# Substitutions in a nanobody against a LuxR-family regulator

The target is a two-component transcriptional regulator of the LuxR family, from Rhodospirillaceae.

Target sequence: MRVLLADDHSIIRNALKFILQDLEAEVTFEEAREYPSLEDRLAAEGPPLDMVVMDLQMPGYEGLAQIRRIVERAAPTPIAVFSMMEAVEDMRAVLRQGVRAFIPKSTDEALIGTLLKLVAGGGTYVPAQVSGISDCRFPPPLKVVLATDIRTIGEDFDDNPRLSDLTRRQREVLALMSQGLSNLEIGNRLGLNLSTVKTHVTGILKALDAGNRTQAVLMARGLDHG

Starting binder, a nanobody numbered sequentially along its chain: QVQLVESGGGLVQPGRSLRLSCAASGYTISTYLMAWYRQAPGKQRELVASIFSNGLPGYADSVKGRFTISRDNGKNTVYLQMNSLKPEDTAVYYCNVYGSDYWGQGTQVTVSS

Modelled complex:
């Protein structure tokens, strides 16, 4: 296995070498300390790489388009990002460029090697907090992006008499609407395609005599707006 | 009521500077990747600059060295300092969370030769 380690800190590169050497009988390392060197290696003729493990904060970082170019130039070689960044939307933005994994540097050492071997074998890894099926929009209010057990979806509406005419599925859809989820996110949460979700939303609007999505949510919560 | 309001646009001569501001209300942007986009008439909206929650900035090739993105999380605001403006920079400029589909009215920048 041949791995390119791109990080400007030698202690990080050395730690990754030790982790992978413990798990892989034969591993060869190449190193880069900055983006230009990483890009030059990917452009050059050389032995095929099985994986690239890269930091984000290295000299020569230019932006998200640079990450996308690196992914494209390395293809089919997977890129795993190993970074101090842990903000959910930062990780999502990087994953959208086509990196195969985002591994926070805070990840338990026992897991890092296993995750990197998974990626080298053609697997994908995202941290649990970014595993949502959102197509990245204006972010919902922070209190809405909580993972919720599907059995508890709709409990906010169980004792509201205005909702007695809604089906169980419609109440589940309405509860997710009130949490600020898009129709696509609702479908992914409930295992429904987008057209089915839109049908449920239309049925909810009709059942509540609501003119729009916002009005339906307000009526369901007993907030008097129309 | 989450809003991102762009300001600071105007008509300027080539070679001059402008500073755009993006104020967020009803929402704390400190944990989000923020971005400036622009759209010239008849063209697709394009990413101009981005800034990670930790302040790491990135730029399109066309503005590198001339534009600087920054953030002040205490003021819940993102800035775009635009130096050495060219007629090709003429566009409506939009601020957004990276990857969001919601767009405000933006702020017009016109660089007249």
């Amino acid at each position: 296995m041949r791995v390119l380690l791109a990080d400007d800190h030698s202690i990080i590169r050395n730690a990754l070498k030790f982790i992978l050497q413990d798990l892989e009988a034969e591993v060869t390392f190449e190193e880069a300390r900055e983006y230009p060197s990483l890009e030059d290696r990917l452009a050059a003729e050389g032995p095929p790489l099985d994986m690239v493990v890269m930091d984000l904060q290295m000299p020569g970082y230019e932006g998200l388009a640079q990450i996308r170019r690196i992914v494209e130039r390395a293809a089919p070689t997977p890129i795993a990002v190993f970074s101090m960044m842990e903000a959910v939307e930062d990780m999502r933005a990087v994953l959208r460029q086509g990196v195969r994994a985002f591994i926070p540097k805070s990840t338990d050492e026992a897991l890092i090697g296993t995750l990197l071997k998974l990626v080298a074998g053609g697997g994908t890894y995202v941290p649990a907090q970014v595993s949502g099926i959102s197509d990245c929009r204006f972010p919902p209010p922070l209190k809405v992006v909580l993972a919720t057990d599907i059995r508890t979806i709709g409990e906010d509406f169980d004792d509201n008499p205005r909702l007695s005419d809604l089906t169980r599925r419609q109440r589940e859809v309405l509860a997710l609407m009130s949490q600020g989820l898009s129709n696509l996110e609702i479908g992914n949460r409930l295992g429904l395609n987008l057209s089915t979700v839109k049908t449920h939303v239309t049925g909810i609007l009709k059942a509540l005599d609501a003119g729009n999505r916002t009005q339906a949510v307000l009526m369901a919560r007993g907030l008097d707006h129309g | 009521q989450v809003q991102l309001v762009e300001s600071g646009g105007g008509l300027v001569q080539p070679g001059r500077s402008l500073r755009l501001s993006c104020a967020a209300s009803g929402y704390t942007i400190s944990t989000y990747l923020m971005a400036w986009y622009r759209q010239a008439p008849g063209k697709q909206r394009e990413l101009v600059a981005s800034i990670f929650s930790n302040g790491l900035p990135g730029y399109a090739d066309s503005v590198k060295g001339r534009f600087t993105i920054s953030r002040d999380n205490g003021k819940n605001t993102v800035y775009l300092q635009m130096n050495s403006l060219k007629p090709e920079d003429t566009a409506v400029y939009y601020c957004n969370v990276y990857g969001s589909d919601y767009w405000g009215q933006g702020t017009q920048v016109t660089v007249s030769s």

All structures and outcomes described here are computed predictions, plausible but not checked by measurement.

1. The first variant makes two substitutions in the binder's CDR2 loop, S50I and S53Y. In the starting design, Ser50 grazes target Leu64, while Ser53 hydrogen-bonds to target Asp90 through both its backbone and its side chain. The result is a large predicted loss, so the starting design remains the current lead. No reliable binding arrangement emerges. Tyrosine may be too long to reproduce serine's bonds, although either substitution could be responsible.

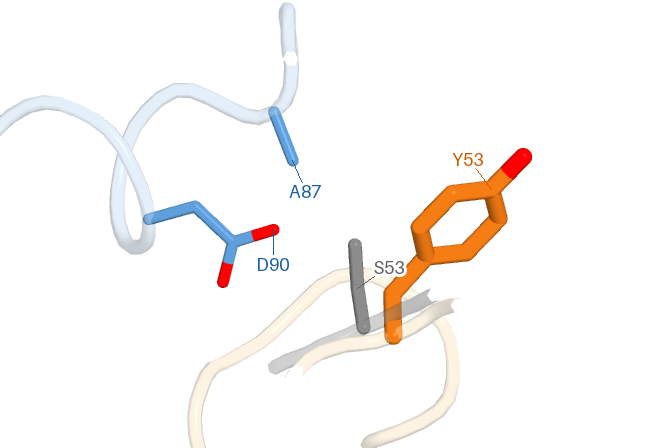
S53Y laid onto the earlier design's pose near target Ala87 and Asp90, with the old side chain gray, the new one orange and target residues blue. Each close-up shows one of several predicted models, with close polar atoms joined by dashes; the description keeps to bonds found in a majority of the models.

2. S53G, made alone, removes the binder hydroxyl that bonds to target Asp90. This variant is predicted to bind far worse than the current lead, and its position on the target becomes uncertain. Glycine cannot crowd anything, which suggests that serine contributes something specific: a hydroxyl and a backbone amide can together hold a carboxylate.

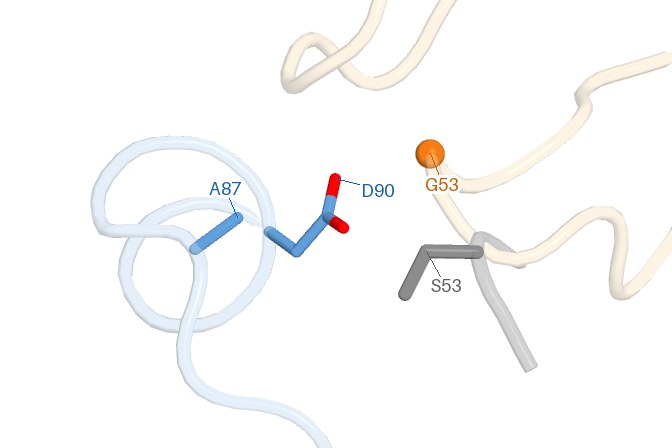
S53G beside target Ala87 and Asp90.

3. G58Y puts an aromatic ring on binder Gly58, which lies lightly against target Tyr61, Glu62 and Gly63. The substitution is predicted to be strongly deleterious, leaving no well-defined complex. A glycine with little contact does not necessarily mark spare room, and here the target loop may pass too close to admit a ring.

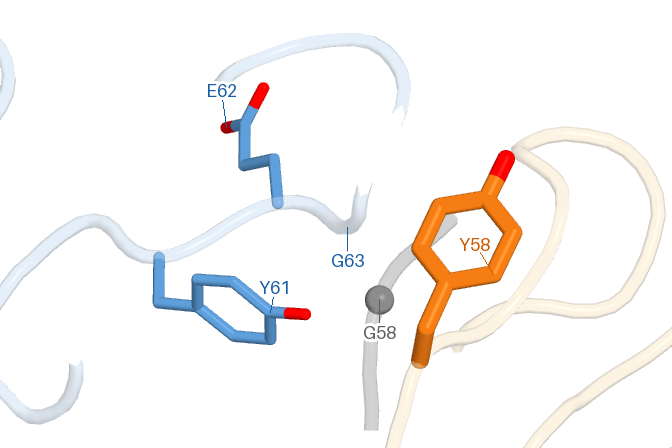
G58Y with target Tyr61, Glu62 and Gly63.

4. L56F and Y59L change two CDR2 residues. Binder Leu56 rests against target Gln57 and Tyr61, and binder Tyr59 shares a backbone-to-backbone hydrogen bond with target Glu62. The pair comes out far behind in the prediction and cannot be placed with confidence. A rigid phenyl ring may fit poorly in leucine's space, but the two effects cannot be separated.

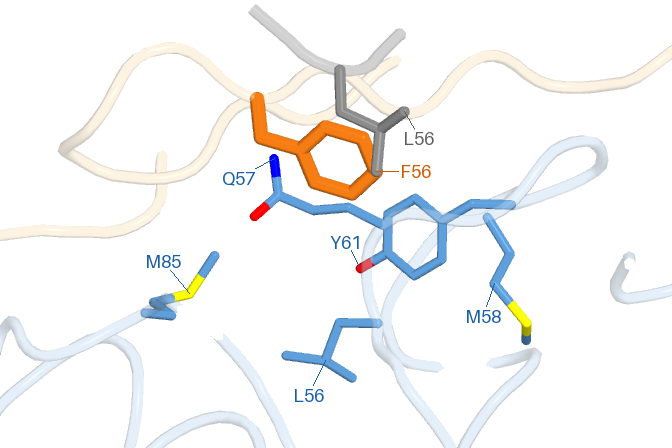
Binder L56F among target Leu56, Gln57, Met58, Tyr61 and Met85.

5. Y27Q and L33F change the binder's CDR1. Tyr27 has no consistent contact with the target, while Leu33 just reaches target Leu64, Glu89, Asp90 and Ala93. Together they are predicted to boost binding, and both enter the current lead. Phe33 now packs against target Leu64 and Ala93, whereas Gln27 still makes no steady contact. Elsewhere, binder Phe52 gains contact with target Leu56 and binder Tyr98 with target Arg96, while binder Ser100 loses its hydrogen bond to the backbone of target Phe138. Better coverage of a hydrophobic patch by the ring is the likeliest explanation, though L33F is not tested alone.

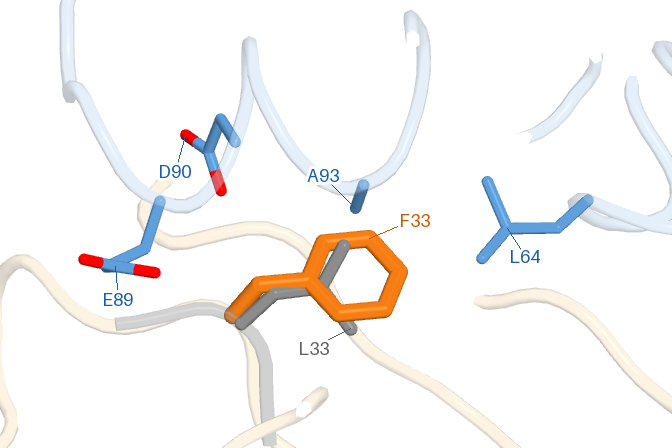
L33F with target Leu64, Glu89, Asp90 and Ala93.

6. F52I is paired with G58D. Binder Phe52 nestles among target Leu56, Tyr61, Met85, Asp90 and Val94, and binder Gly58 skirts the target loop from Tyr61 to Gly63. A large predicted loss follows, with no dependable pose. Isoleucine probably covers less of the hydrophobic surface than the ring, and aspartate would bring negative charge near target Glu62. Either could be enough.

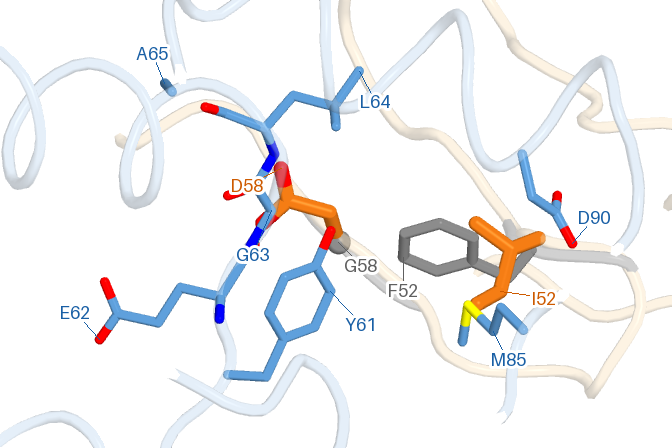
F52I and G58D laid onto the earlier pose, with target Tyr61 through Ala65, Met85 and Asp90.

7. Y59R replaces binder Tyr59, whose backbone pairs with that of target Glu62. The variant comes out ahead in the prediction and becomes the current lead. Arg59 keeps the backbone bond, and the backbone of binder Gly99 gains a hydrogen bond to target Arg96. The local contacts do not explain the gain. Positive charge may suit the neighborhood of Glu62, although Arg59 forms no salt bridge with it.

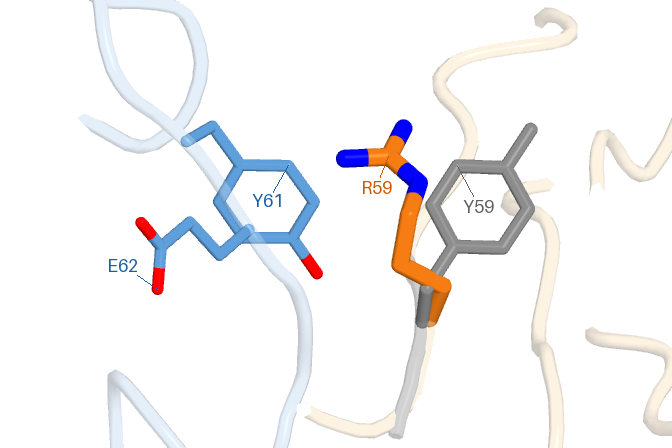
Y59R beside target Tyr61 and Glu62.

8. Y98F and G99Q alter the binder's CDR3. Tyr98 lies against target Leu64 and Ala93 and hydrogen-bonds to target Gln97, while Gly99 bonds through its backbone to target Arg96. The combination is predicted to diminish binding and is dropped. Phe98 keeps the packing and also touches Arg96, but has no hydroxyl for Gln97. Gln99 packs against Arg96 and bonds to it through the side chain instead. The new contacts apparently do not repay the lost bonds, though neither substitution is isolated.

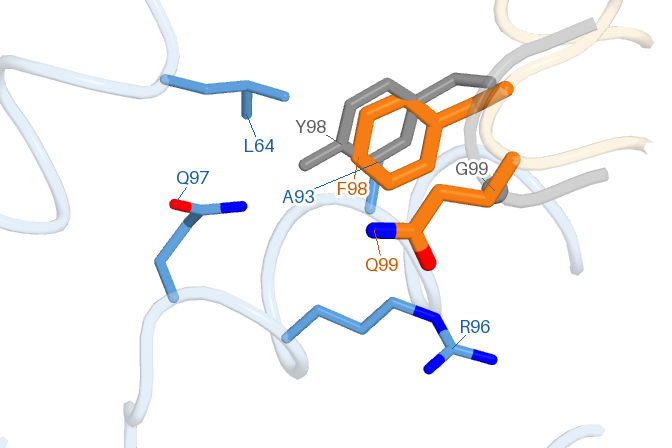
Y98F and G99Q with target Leu64, Ala93, Arg96 and Gln97.

9. F52H and S53L change neighboring binder residues: Phe52, whose partners include target Met85 and Val94, and Ser53, which holds target Asp90. This variant is predicted to bind far worse, and no convincing complex forms. Both changes plausibly mismatch their surroundings, since histidine brings polarity to a largely hydrophobic patch and leucine's side chain cannot hydrogen-bond to a carboxylate.

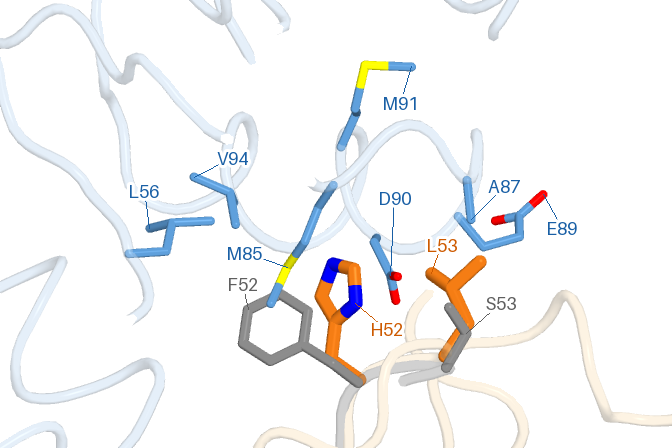
F52H and S53L laid onto the earlier pose, with target residues including Leu56, Met85, Asp90 and Val94.

10. Y32K puts lysine in place of binder Tyr32, which leans on target Glu89. The substitution is predicted to be neutral, and the current lead keeps tyrosine. Despite their opposite charges, Lys32 only brushes Glu89. Binder Phe33 picks up packing with that glutamate, while binder Gly99 loses its bond to target Arg96, so the changes may roughly cancel.

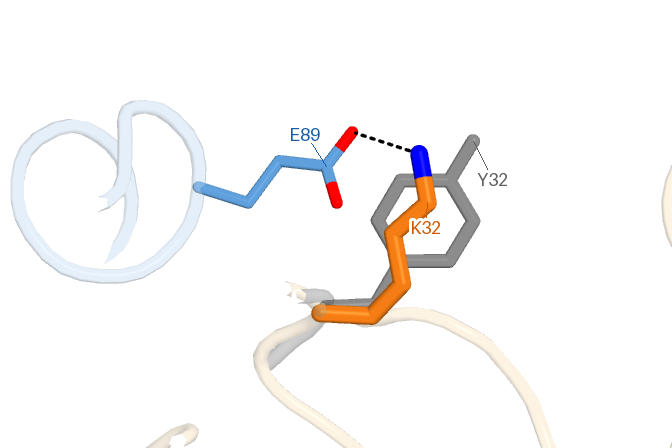
Y32K beside target Glu89.

11. Y32D and G58R introduce charges at binder Tyr32, which contacts target Glu89, and binder Gly58, at the edge of target Tyr61, Glu62 and Gly63. The pair is predicted to be highly deleterious, with no trustworthy placement. Aspartate may repel Glu89, and arginine, though opposite in charge to Glu62, probably faces the same shortage of room as tyrosine at position 58.

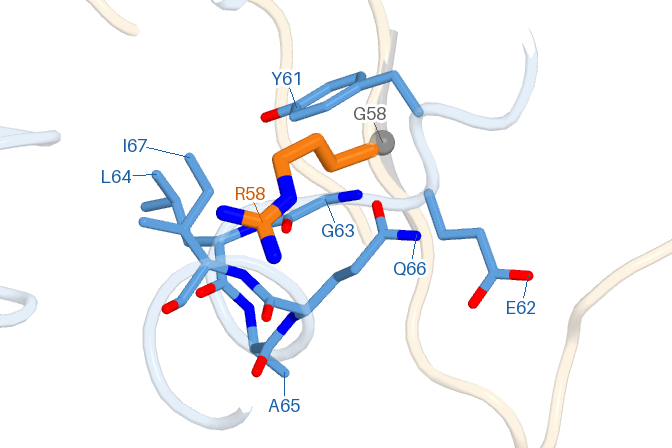
G58R laid onto the earlier pose, with target Tyr61 through Ile67.

12. G58S alone gives binder Gly58 a small polar side chain where it skims target Tyr61, Glu62 and Gly63. It comes out far behind the current lead in the prediction. Ser58 touches the loop just as lightly, but binder Arg59 loses its backbone bond to target Glu62. Binder Phe33 also loses packing with target Asp90, and binder Gly99 its bond to target Arg96. All variants at position 58 thus point to a need for glycine, whether for its size or for the backbone angles it permits.

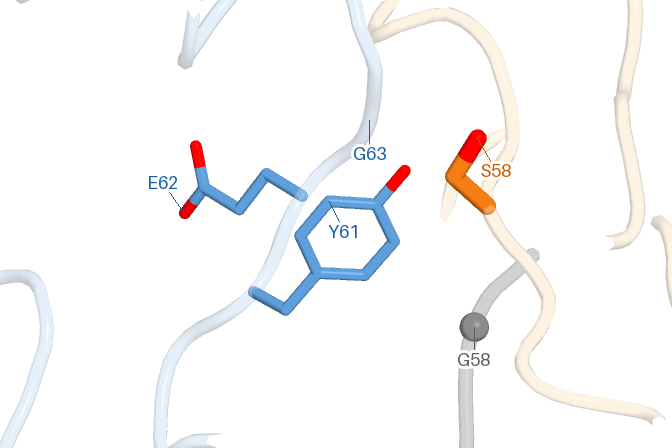
G58S with target Tyr61, Glu62 and Gly63.

13. P57G comes with G99V. Binder Pro57 makes only glancing contact with target Tyr61, and binder Gly99 offers a backbone hydrogen bond to target Arg96. The outcome is a predicted gain, and both substitutions join the current lead. Val99 keeps that bond and packs against target Glu89, Arg92, Ala93 and Arg96, while binder Tyr98 adds its own backbone bond to Arg96. Gly57 remains marginal. Valine probably helps by covering the helix face, where even charged side chains offer nonpolar stems, but backbone freedom at position 57 could also contribute.

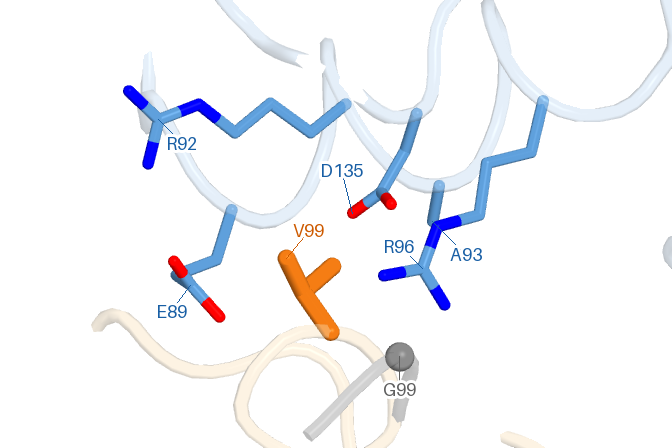
G99V with target Glu89, Arg92, Ala93, Arg96 and Asp135.

14. Y32K is now made in the Val99-containing lead, where binder Tyr32 still rests on target Glu89. Here it is predicted to bind worse and is not kept. Lys32 forms a salt bridge with Glu89, binder Asp61 forms one with target Arg69, and binder Tyr98 gains packing with target Arg96. However, Tyr98 loses its backbone bond to Arg96, and binder Val99 loses contact with target Glu89 and Ala93. Surface salt bridges compete with water and may be worth less than the close fit they displace.

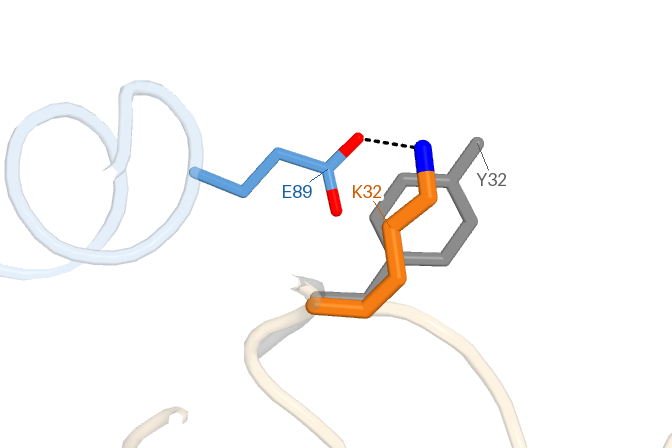
Y32K with target Glu89.

15. G58Y is combined with Y98E. Binder Gly58 borders the target loop around Glu62, while binder Tyr98 covers target Leu64 and Ala93 and hydrogen-bonds to target Arg96 and Gln97. The pair is predicted to diminish binding sharply, and the pose is unresolved. G58Y alone already gives a large predicted loss in the starting design, so this says little about glutamate, although a charge seems ill suited to that hydrophobic patch.

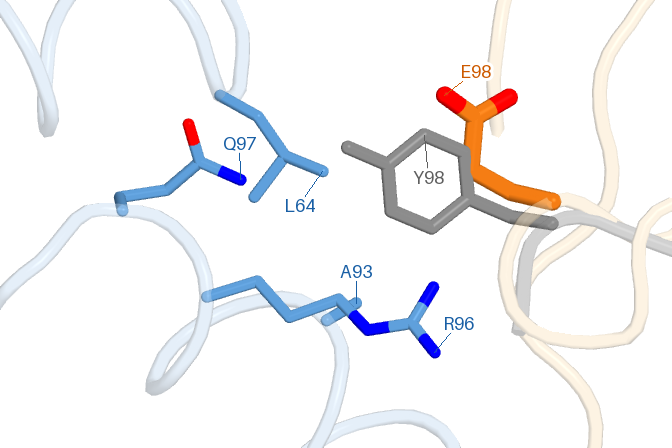
Y98E with target Leu64, Ala93, Arg96 and Gln97.

16. Y32H and L56P replace binder Tyr32, next to target Glu89, and binder Leu56, which now contacts target Gln57, Tyr61 and Met85. The predicted loss is large, and the nanobody finds no clear position. Proline may distort CDR2 as well as remove leucine's packing, but histidine's share is unknown.

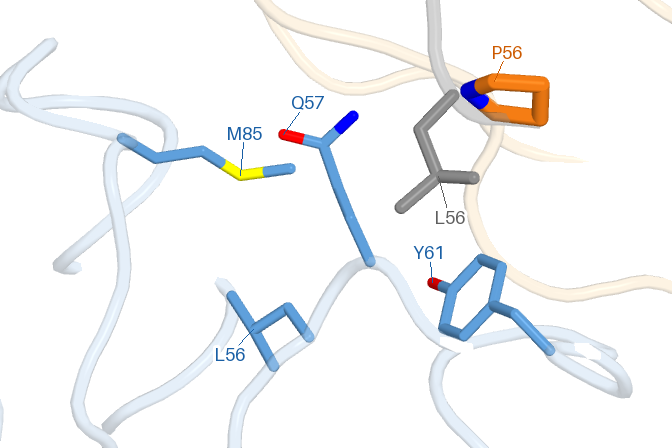
Binder L56P laid onto the earlier pose, with target Leu56, Gln57, Tyr61 and Met85.

17. L56G and Y98G remove two binder side chains: Leu56, against target Gln57, Tyr61 and Met85, and Tyr98, against target Leu64, Ala93 and Gln97. The variant is predicted to bind much worse, with no reliable complex to inspect. Losing packing in two loops while making both more flexible is a likely cause.

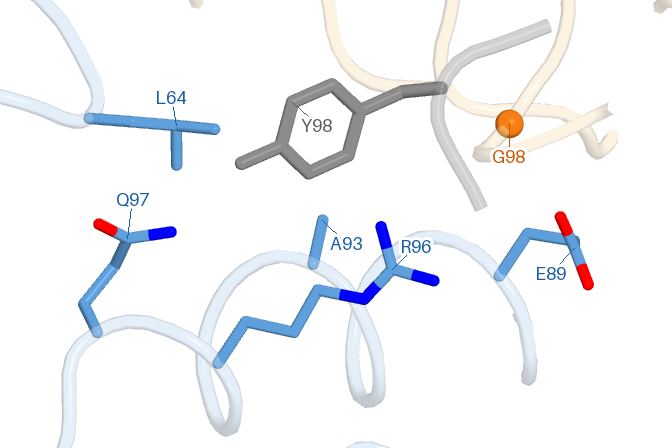
Y98G laid onto the earlier pose, with target Leu64, Glu89, Ala93, Arg96 and Gln97.

18. L56V shortens binder Leu56, the partner of target Gln57, Tyr61 and Met85, while keeping it hydrophobic. The substitution is predicted to be deleterious, so leucine stays. Val56 still meets Gln57 and Tyr61 but no longer packs against Met85, suggesting that reach matters here as well as hydrophobicity.

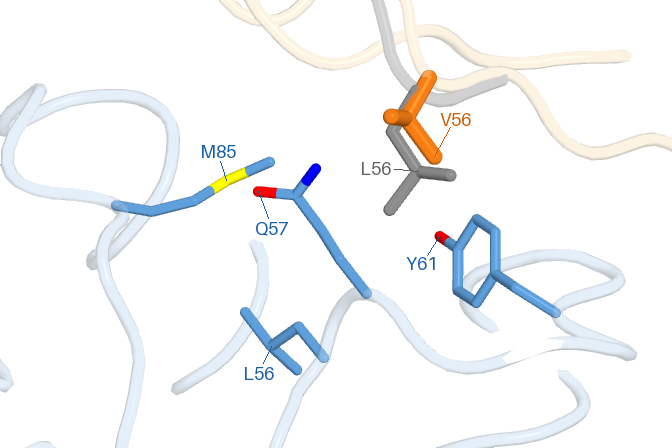
Binder L56V with target Leu56, Gln57, Tyr61 and Met85.

The best design overall carries Y27Q, L33F, P57G, Y59R and G99V. It is predicted to bind far better than the starting design, and its interface is modelled with confidence.

Final sequence: QVQLVESGGGLVQPGRSLRLSCAASGQTISTYFMAWYRQAPGKQRELVASIFSNGLGGRADSVKGRFTISRDNGKNTVYLQMNSLKPEDTAVYYCNVYVSDYWGQGTQVTVSS

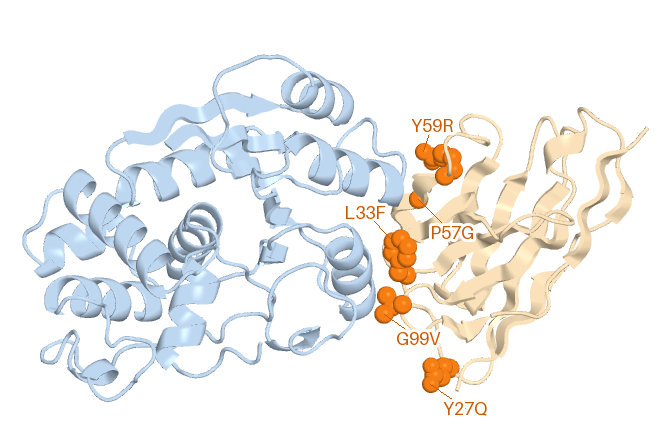
The whole final complex, with the target pale blue, the binder pale orange and side chains that differ from the start as orange spheres.

The predictions favor a binder whose CDR2 fits the target closely. It offers an aromatic Phe52 to the patch around target Met85 and Val94, a small hydroxyl-bearing Ser53 to target Asp90, and a Leu56 long enough to reach Met85. Glycine at binder position 58 appears to let Arg59 pair its backbone with target Glu62, and in the final model the arginine also bonds to the backbone of target Tyr61. Binder Asn54 bonds to target Gln57 and binder Lys64 forms a salt bridge with target Glu62, though neither is varied.

Around target Leu64 and the helix from Glu89 to Gln97, the predictions favor aromatic and hydrophobic packing supported by hydrogen bonds. Binder Tyr32, Phe33, Tyr98 and Val99 supply this, although the evidence for the last three comes from paired substitutions. The predictions argue against adding a side chain at binder position 58, removing the Ser53 hydroxyl, shortening Leu56, or trading packing on the helix for a salt bridge.